# Substitutions in a nanobody against an anti-sigma factor antagonist

The target is an anti-sigma factor antagonist from Actinomycetes: MSDPDPDPVLTVTAERHPAGPTLITLSGELDFATVADLHDVIADTQFTAVGVVIDLTGVLYCDSAGITELVTASQQARKAGSPLVLAGLSDNLRRVFGIAGLHAIFSSYPTVDLAVGSL

The starting nanobody, numbered sequentially like the target, is: ELQLVESGGGLVQAGGSLTVSCAASGDISSAIIVGWSRQAPGKERELVAEIIGESYLYYADTVKGRFTISRDNAKNTLYLQMNSLKPEDTAMYYCAALRIDEEYNPSRHWGQGTQVTVSG

Here is the predicted structure of the unmutated complex.
């Protein structure tokens, strides 16, 4: 029996941005229940010198499972010689990332345009 | 290297209280996030509560006001005090920790879980 859900808990899409990088866009809640969707998209992503932007503009909540997946993706990109940057962290997520010491790991930008421009 | 073992689960009447504990074999204070998740039969695992850094507390809306997460670094133990329990709280409860090493590699550590059953 499926529960009708007018909004999925997490939507993850990937597309090539016209400037070249892969743009992975998330919308919803990134947590234990949804992180597998992001994991699957990351697993299909080629990490190249052109780079990857993860757009978090639509993400208001992210728990430790989500943080783990983002850190893992960043390390995979680093090992492949691929830049990976974040866009659109909310004020709350920025504070959480600061408390957890994650700003040393991630380059983040207020908008997708700025994140793409950094690459 | 960080191993987590939950204990204290059991059967409890609706409206009752229970504390579950998570003993760590390594230094739990080295984890940047520690917390509790739960999984009821036929449902996806969900976050219950987390401590981020030293003192930032997060609770799921479904448990807020009823559950209290705490950590005792001297005893290397994480706790979840559960009050006003409901049958909907019936689940396997898992302790978890996220560490990031000096090279910024993440590792997640899970316990095997402790069953909490609320009869109603």
């Amino acid at each position: 029996m499926s529960d009708p859900d007018p909004d999925p808990v997490l939507t993850v899409t990937a597309e090539r941005h016209p400037a070249g990088p892969t743009l992975i866009t998330l919308s919803g809640e990134l947590d234990f229940a949804t992180v597998a969707d992001l994991h699957d998209v990351i697993a299909d992503t080629q990490f190249t010198a052109v780079g990857v932007v993860i757009d978090l503009t639509g993400v208001l909540y992210c728990d430790s499972a989500g943080i783990t997946e983002l850190v893992t993706a960043s390390q995979q990109a680093r090992k492949a010689g691929s830049p990976l940057v974040l866009a659109g962290l909310s004020d709350n997520l920025r504070r959480v990332f600061g408390i957890a010491g994650l700003h040393a790991i991630f380059s983040s930008y207020p908008t997708v345009d700025l994140a793409v421009g950094s690459l | 290297e960080l191993q987590l073992v939950e204990s204290g689960g059991g059967l409890v009447q609706a409206g009752g209280s229970l504390t579950v504990s998570c003993a760590a074999s390594g230094d739990i204070s080295s984890a940047i996030i520690v917390g509790w998740s739960r999984q009821a039969p036929g449902k996806e695992r969900e976050l219950v509560a987390e401590i981020i850094g030293e003192s930032y507390l997060y609770y799921a809306d479904t448990v807020k006001g009823r559950f209290t997460i705490s950590r005792d670094n001297a005893k290397n133990t994480l706790y979840l005090q559960m009050n006003s329990l409901k049958p909907e709280d019936t689940a396997m409860y898992y302790c978890a920790a996220l560490r990031i090493d000096e090279e910024y590699n993440p590792s997640r550590h899970w316990g095997q879980g402790t069953q909490v059953t609320v009869s109603g």

Nothing here comes from measurement, as all structures and outcomes are computed predictions.

## Round 1: E50I/I100L

For E50I/I100L, the predicted outcome is a large loss of affinity. In the starting binder, E50 in CDR2 hydrogen-bonds to the backbone and side chain of target S64, while I100 in CDR3 rests against target V71 and I105. Isoleucine cannot supply those hydrogen bonds, a plausible cause. However, the variant cannot be placed reliably on the target, and the reshaped side chain at 100 may also matter.

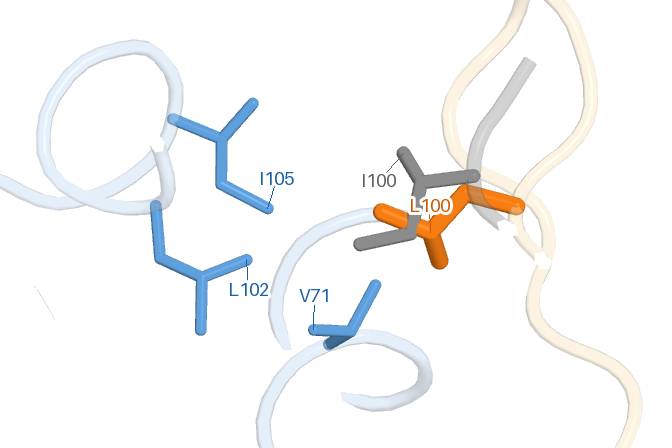
I100L near target V71, L102 and I105, with the old side chain gray, the new one orange and target residues blue. Here and below, any dashes link polar atoms that lie close in one sampled model; only those that persist from model to model count as bonds in the text.

## Round 2: I33L/Y56T

Under I33L/Y56T, predicted affinity goes down. Binder I33 in CDR1 originally meets target S64, and Y56 in CDR2 covers target V96 and I99. Threonine may be too short to replace the ring on that hydrophobic patch, but there is no dependable model of the new complex to check. The starting design remains the incumbent.

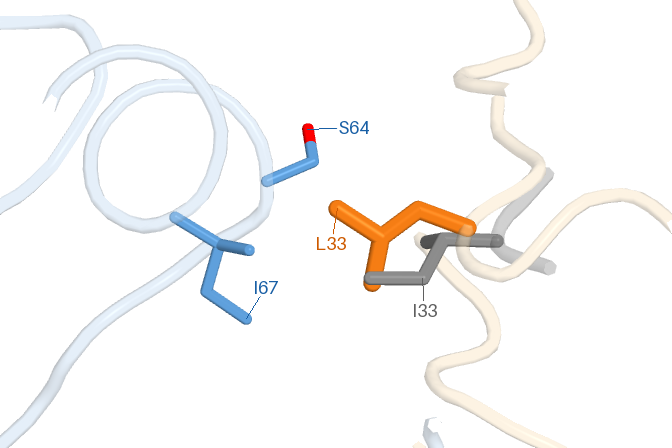
I33L beside target S64 and I67.

## Round 3: Y58R/Y104F

When Y58R/Y104F is modeled, the complex is stabilized, and this becomes the incumbent. Binder Y58 in CDR2 only grazes target Y61, whereas R58 lies against target Y61 and D63 and hydrogen-bonds to the C62 backbone. A long, positive donor seems well suited to this acidic loop.

In CDR3, F104 keeps the tyrosine's backbone hydrogen bond to target Q75 and its packing with A104 and I105. The new contacts point to arginine, though neither substitution is tested alone.

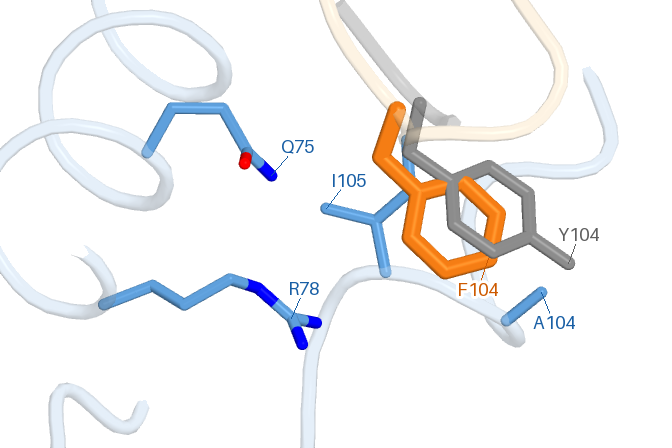
Y104F among target Q75, R78, A104 and I105.

## Round 4: R58G/P106Q

Compared with the incumbent, R58G/P106Q produces looser predicted binding. Glycine gives up the arginine's loop contacts. In CDR3, Q106 keeps the proline's contact with target V71 and adds hydrogen bonds to T72 and the T68 backbone. The binder also shifts, bringing its E50 near the like-charged target D63 and separating its Y56 from target I99. The added hydrogen bonds apparently cannot cover these costs.

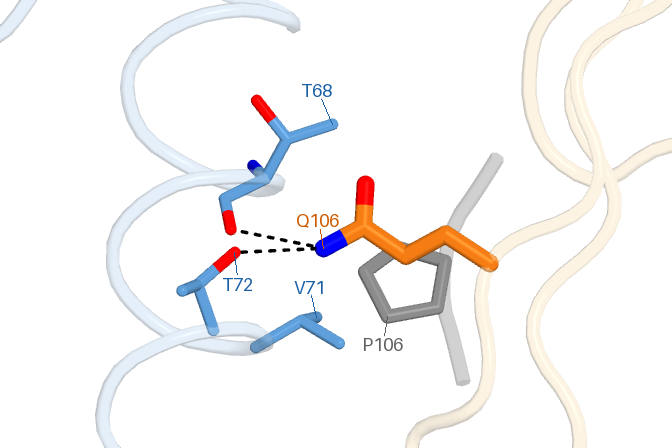
P106Q with target T68, V71 and T72.

## Round 5: I33R/P106L

Once I33R/P106L is made, the predicted interaction is severely undermined. The incumbent has I33 against target S64 and P106 against target V71, while the variant finds no convincing placement. Arginine may crowd the space by target S64, and losing proline may loosen CDR3, but both explanations are conjecture.

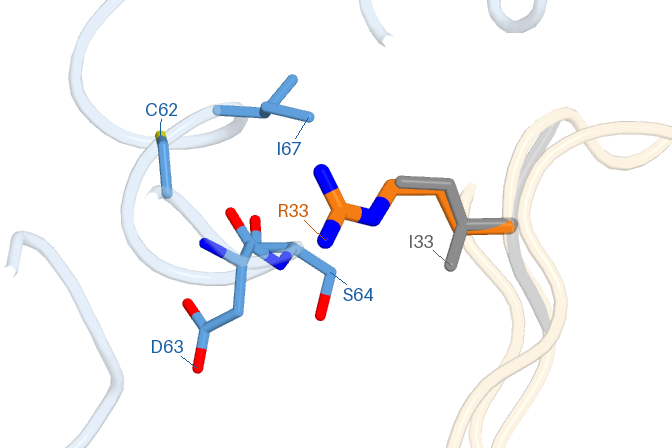
I33R laid onto the earlier design's pose, near target C62, D63, S64 and I67.

## Round 6: E50N/I52L

The prediction for E50N/I52L is a large loss of affinity. Beforehand, binder E50 hydrogen-bonds to target S64, and its CDR2 neighbor I52 touches target V96 and A100. Asparagine is shorter and uncharged, and leucine branches farther from the backbone. Either could spoil the fit, but the modeled complex is too uncertain to show how.

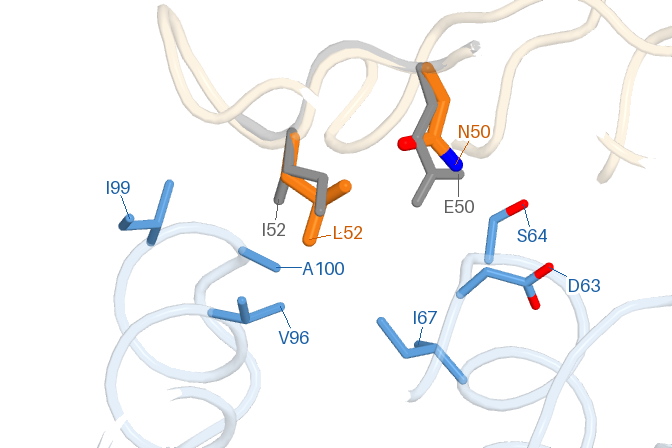
E50N/I52L laid onto the earlier design's pose, with target D63, S64, V96 and A100.

## Round 7: I28F/F104L

Under I28F/F104L, computed affinity holds about steady, and the incumbent stays. Binder position 28 in CDR1 makes no lasting contact with either side chain. L104 still touches target I105 but lacks the A104 contact and the backbone bond to Q75, while binder P106 picks up target T72. A smaller hydrophobe thus seems tolerable at binder position 104.

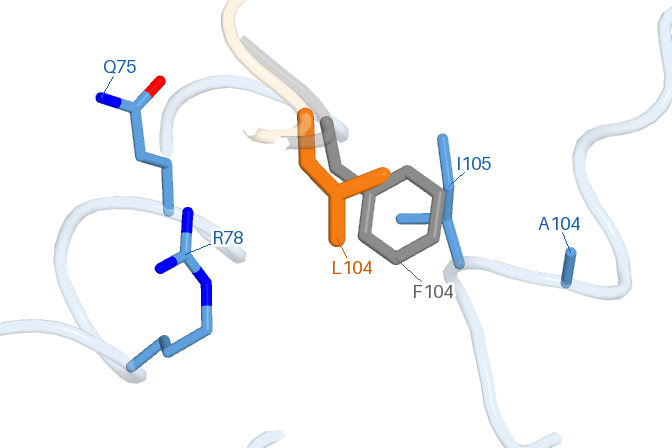
F104L beside target Q75, R78, A104 and I105.

## Round 8: F104L/R108L

Modeling F104L/R108L gives a more stable complex, so both substitutions carry forward. Binder R108 in CDR3 contacts target T68, while L108 reaches both A65 and T68. Binder L104 again loses target A104, though this time its backbone bond to Q75 survives.

Since F104L was part of a neutral pair in round 7, R108L is the likelier contributor. Leucine probably matches the methyl groups of alanine and threonine better than a charged side chain does.

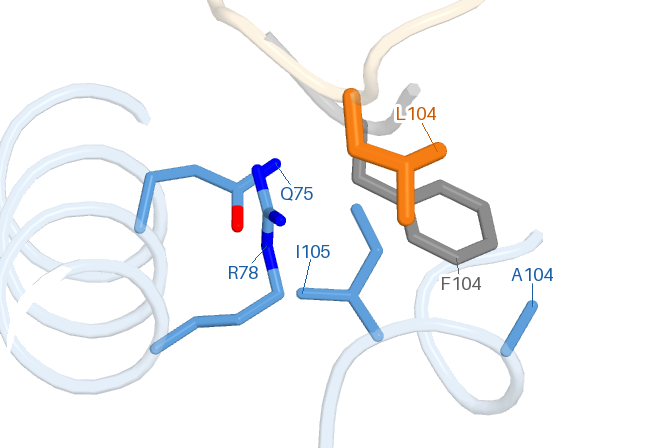
F104L with target Q75, R78, A104 and I105 around it.

## Round 9: I52V/R99Q/L104F

Relative to the incumbent, I52V/R99Q/L104F produces tighter predicted binding, and all three are kept. V52 holds the isoleucine's contacts with target V96, I99 and A100, and binder R58 now reaches V96 too, perhaps because valine leaves room. F104 recovers target A104 alongside I105. Binder position 99 has no persistent contact before or after, so contacts cannot explain any effect it has. The credit cannot be divided among the three.

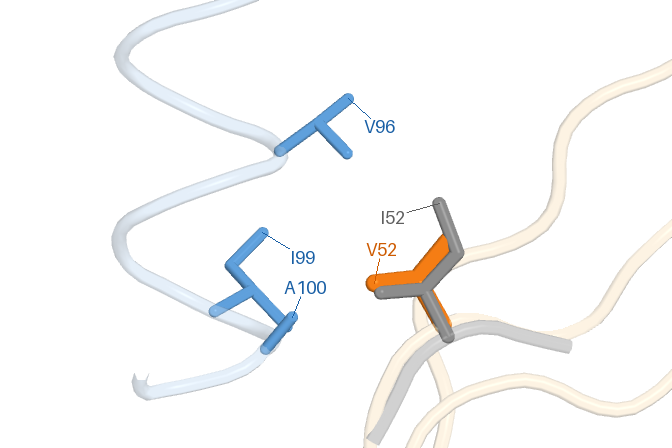
I52V against target V96, I99 and A100.

## Round 10: V52I/F104R

Once V52I/F104R is made, the modeled interaction is weakened. R104 still touches target I105 and bonds to the target A104 backbone, but it loses the backbone bond to Q75 and sits close to target R78, where repulsion is likely. I52 keeps the valine's partners, yet binder R58 loses target V96, so both substitutions may contribute.

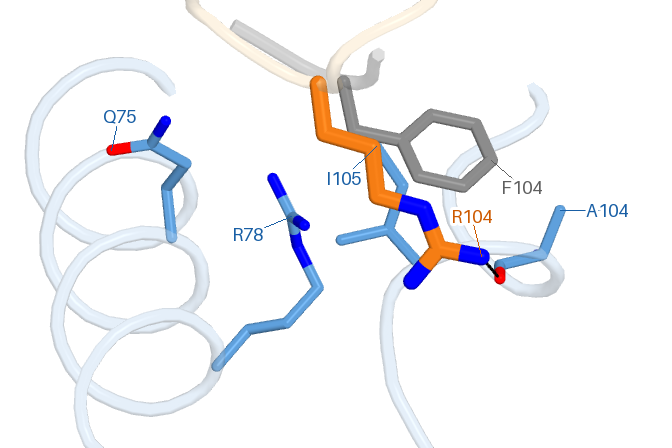
F104R near target Q75, R78, A104 and I105.

## Round 11: E50Q/P106T

For E50Q/P106T, the computed result is a large loss of affinity. The incumbent's P106 sits on target T68, V71 and T72, but the variant docks differently, with T106 over at target I99. Proline's rigid ring may help hold CDR3 in register. Binder E50 only brushes target S64 by now, and Q50 has no stable contact, so direct contacts say little about its share.

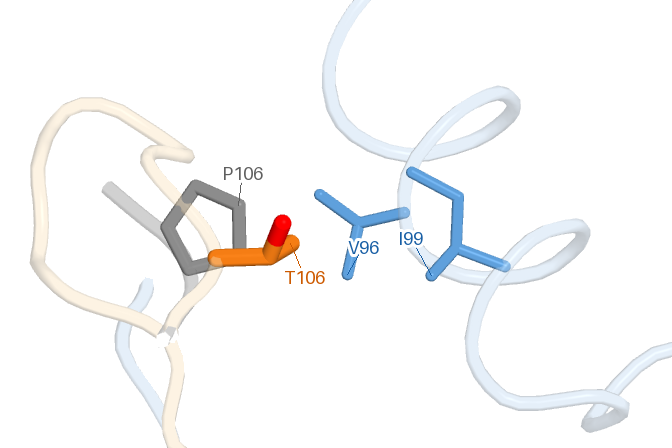
P106T near target V96 and I99, with the old binder laid onto the new pose.

## Round 12: Y56D/E103D/F104G

Under Y56D/E103D/F104G, predicted affinity falls sharply. D56 trades the tyrosine's packing against target R95 for a salt bridge and still meets I99. D103 makes a backbone hydrogen bond to target R78, which E103 scarcely reached. G104 keeps its backbone bond to target Q75 but has no side chain to cover A104 and I105. The polar gains seem a poor exchange for two aromatic rings.

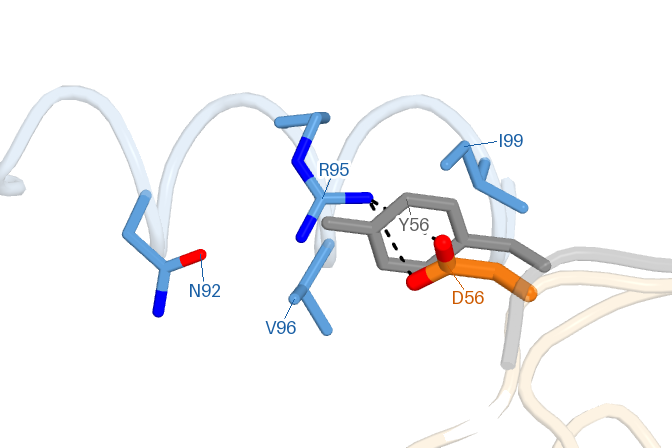
Y56D among target N92, R95, V96 and I99.

## Round 13: V52I/F104G

When V52I/F104G is modeled, the complex is destabilized. Glycine again retains the bond to target Q75 while abandoning A104 and I105, suggesting that side-chain packing matters here. As in round 10, I52 keeps its own contacts while binder R58 parts from target V96, consistent with the extra carbon getting in the way.

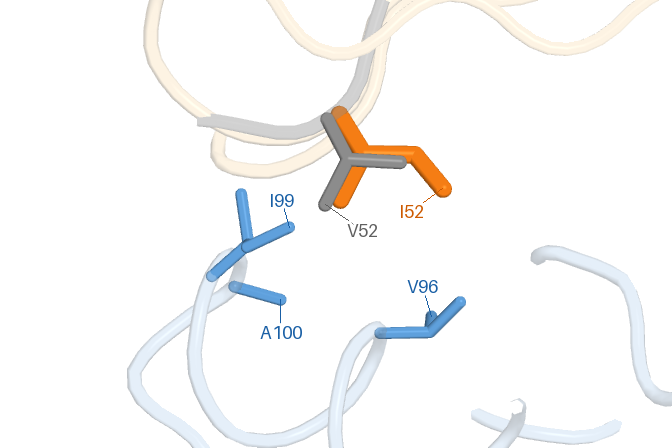
V52I beside target V96, I99 and A100.

## Round 14: V52Q/R58P

Against the incumbent, V52Q/R58P produces much looser predicted binding. P58 touches target Y61 but cannot donate the arginine's hydrogen bond to the C62 backbone. Q52 takes over that bond and keeps target V96, while letting go of I99 and A100. Binder Y56 also loses target I99, and binder L108 loses T68. Replacing the hydrogen bond apparently does not make up for the lost packing.

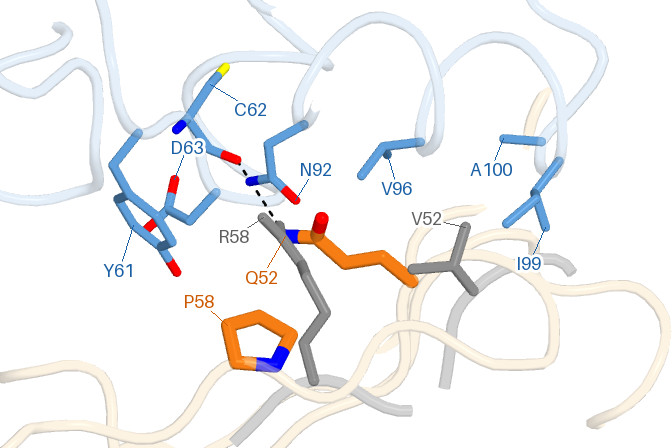
V52Q/R58P with target Y61, C62, V96, I99 and A100.

## Round 15: R58N/L108V

With R58N/L108V in place, the predicted interaction is badly undermined. N58 merely skims target Y61 and D63, without the arginine's C62 bond or V96 contact. V108 loses the leucine's hold on target S64, A65 and T68. Both replacements are probably too short, and renewed hydrogen bonds from binder E50 to target S64 do not rescue the variant.

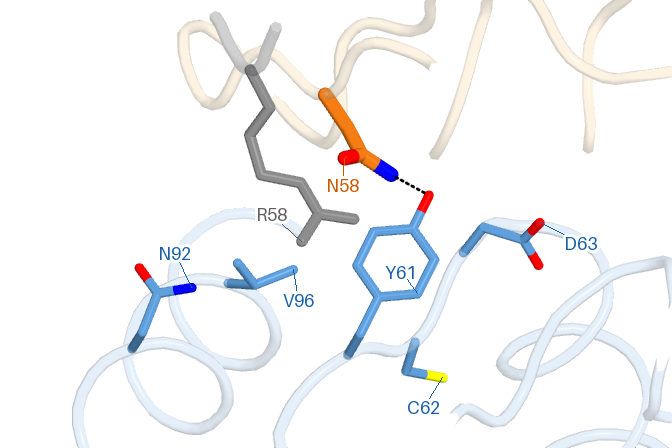
R58N near target Y61, C62, D63 and V96.

## Round 16: I32F/E103L

The predicted outcome of I32F/E103L is a large loss of affinity. Binder I32 in CDR1 lightly touches target A100 and L102, whereas F32 presses against both and G101. L103 keeps only a faint contact with target Q75, where E103 also approached R78. These contacts do not explain so large a drop, although crowding by the ring or lost attraction to target R78 is possible.

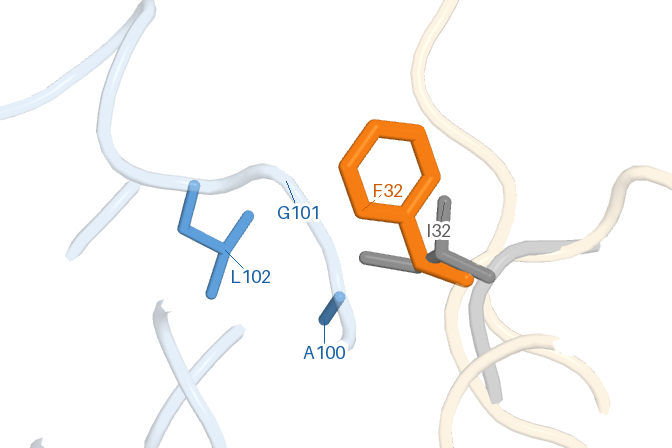
I32F against target A100, G101 and L102.

## Round 17: F104G/L108R

Under F104G/L108R, computed affinity drops steeply. G104 again uncovers target A104 and I105, while R108 keeps target A65 and T68 but loses S64. Binder E50 bonds to target S64 but also approaches the negative D63. The loss is larger than with V52I/F104G, which supports a preference for leucine at binder position 108.

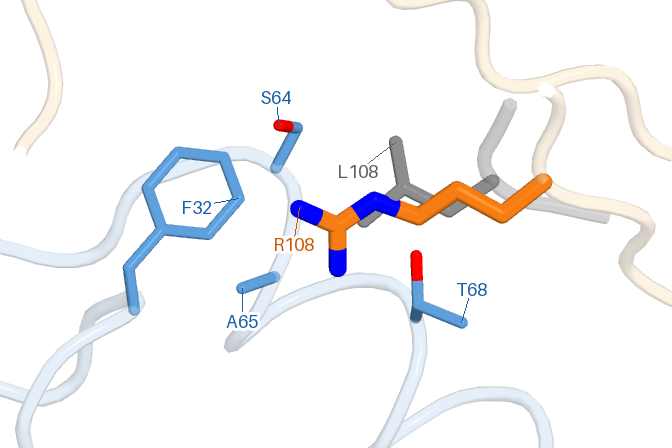
L108R with target F32, S64, A65 and T68.

## Round 18: L98V/E103P

When L98V/E103P is modeled, the complex is strongly destabilized. In the incumbent's CDR3, L98 rests on target I67, and E103 lies at the fringe near target Q75 and R78. No trustworthy arrangement emerges for the variant, so it is only a guess that valine falls short or that proline distorts the loop.

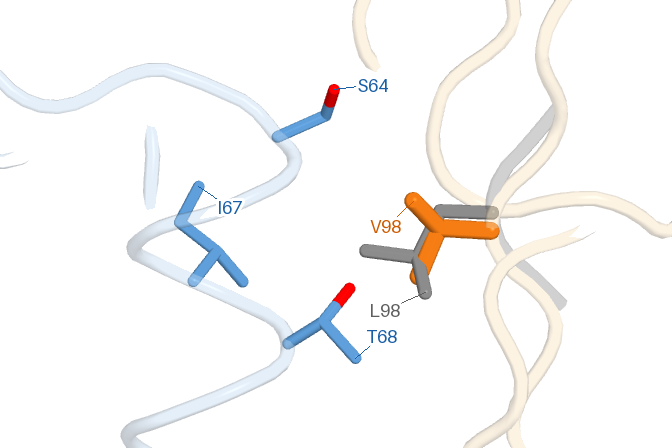
L98V beside target S64, I67 and T68.

## What the predictions favor

The best design is the round 9 incumbent, which carries I52V/Y58R/R99Q/Y104F/R108L. Its interface is modeled with confidence, and its predicted binding is far better than that of the starting nanobody.

Its sequence is: ELQLVESGGGLVQAGGSLTVSCAASGDISSAIIVGWSRQAPGKERELVAEIVGESYLRYADTVKGRFTISRDNAKNTLYLQMNSLKPEDTAMYYCAALQIDEEFNPSLHWGQGTQVTVSG

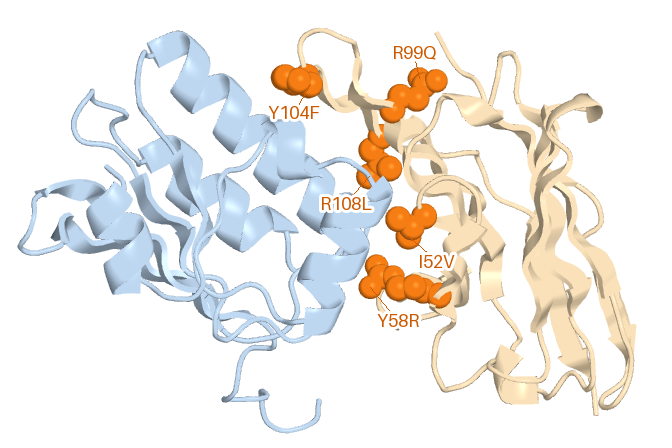
The final complex, with the target pale blue, the binder pale orange and side chains that differ from the start as orange spheres.

The predictions favor a mostly hydrophobic binding face, although every preference is inferred from combined substitutions. In CDR3, that means leucine at 108 over target S64, A65 and T68, proline at 106 over target T68, V71 and T72, and a sizable hydrophobe, preferably phenylalanine, at 104 over target A104 and I105. Binder L98 and I100 extend this surface across target I67, V71 and I105.

In CDR2, the models favor a compact valine at 52 against target V96, I99 and A100, tyrosine at 56 along target R95 and I99, and arginine at 58 to reach the target C62 backbone. Binder I33 meets target S64, while framework E44, R45, L47 and W110 support the target's loops at F32, A33 and Y61. Binder E50 looks worth keeping despite its faint final contact, since every variant replacing it fares far worse.

The predictions argue against shortening binder positions 58 and 108, replacing P106, or putting glycine or a positive charge at 104. Above all, they disfavor giving up fitted hydrophobic packing to gain a hydrogen bond or salt bridge.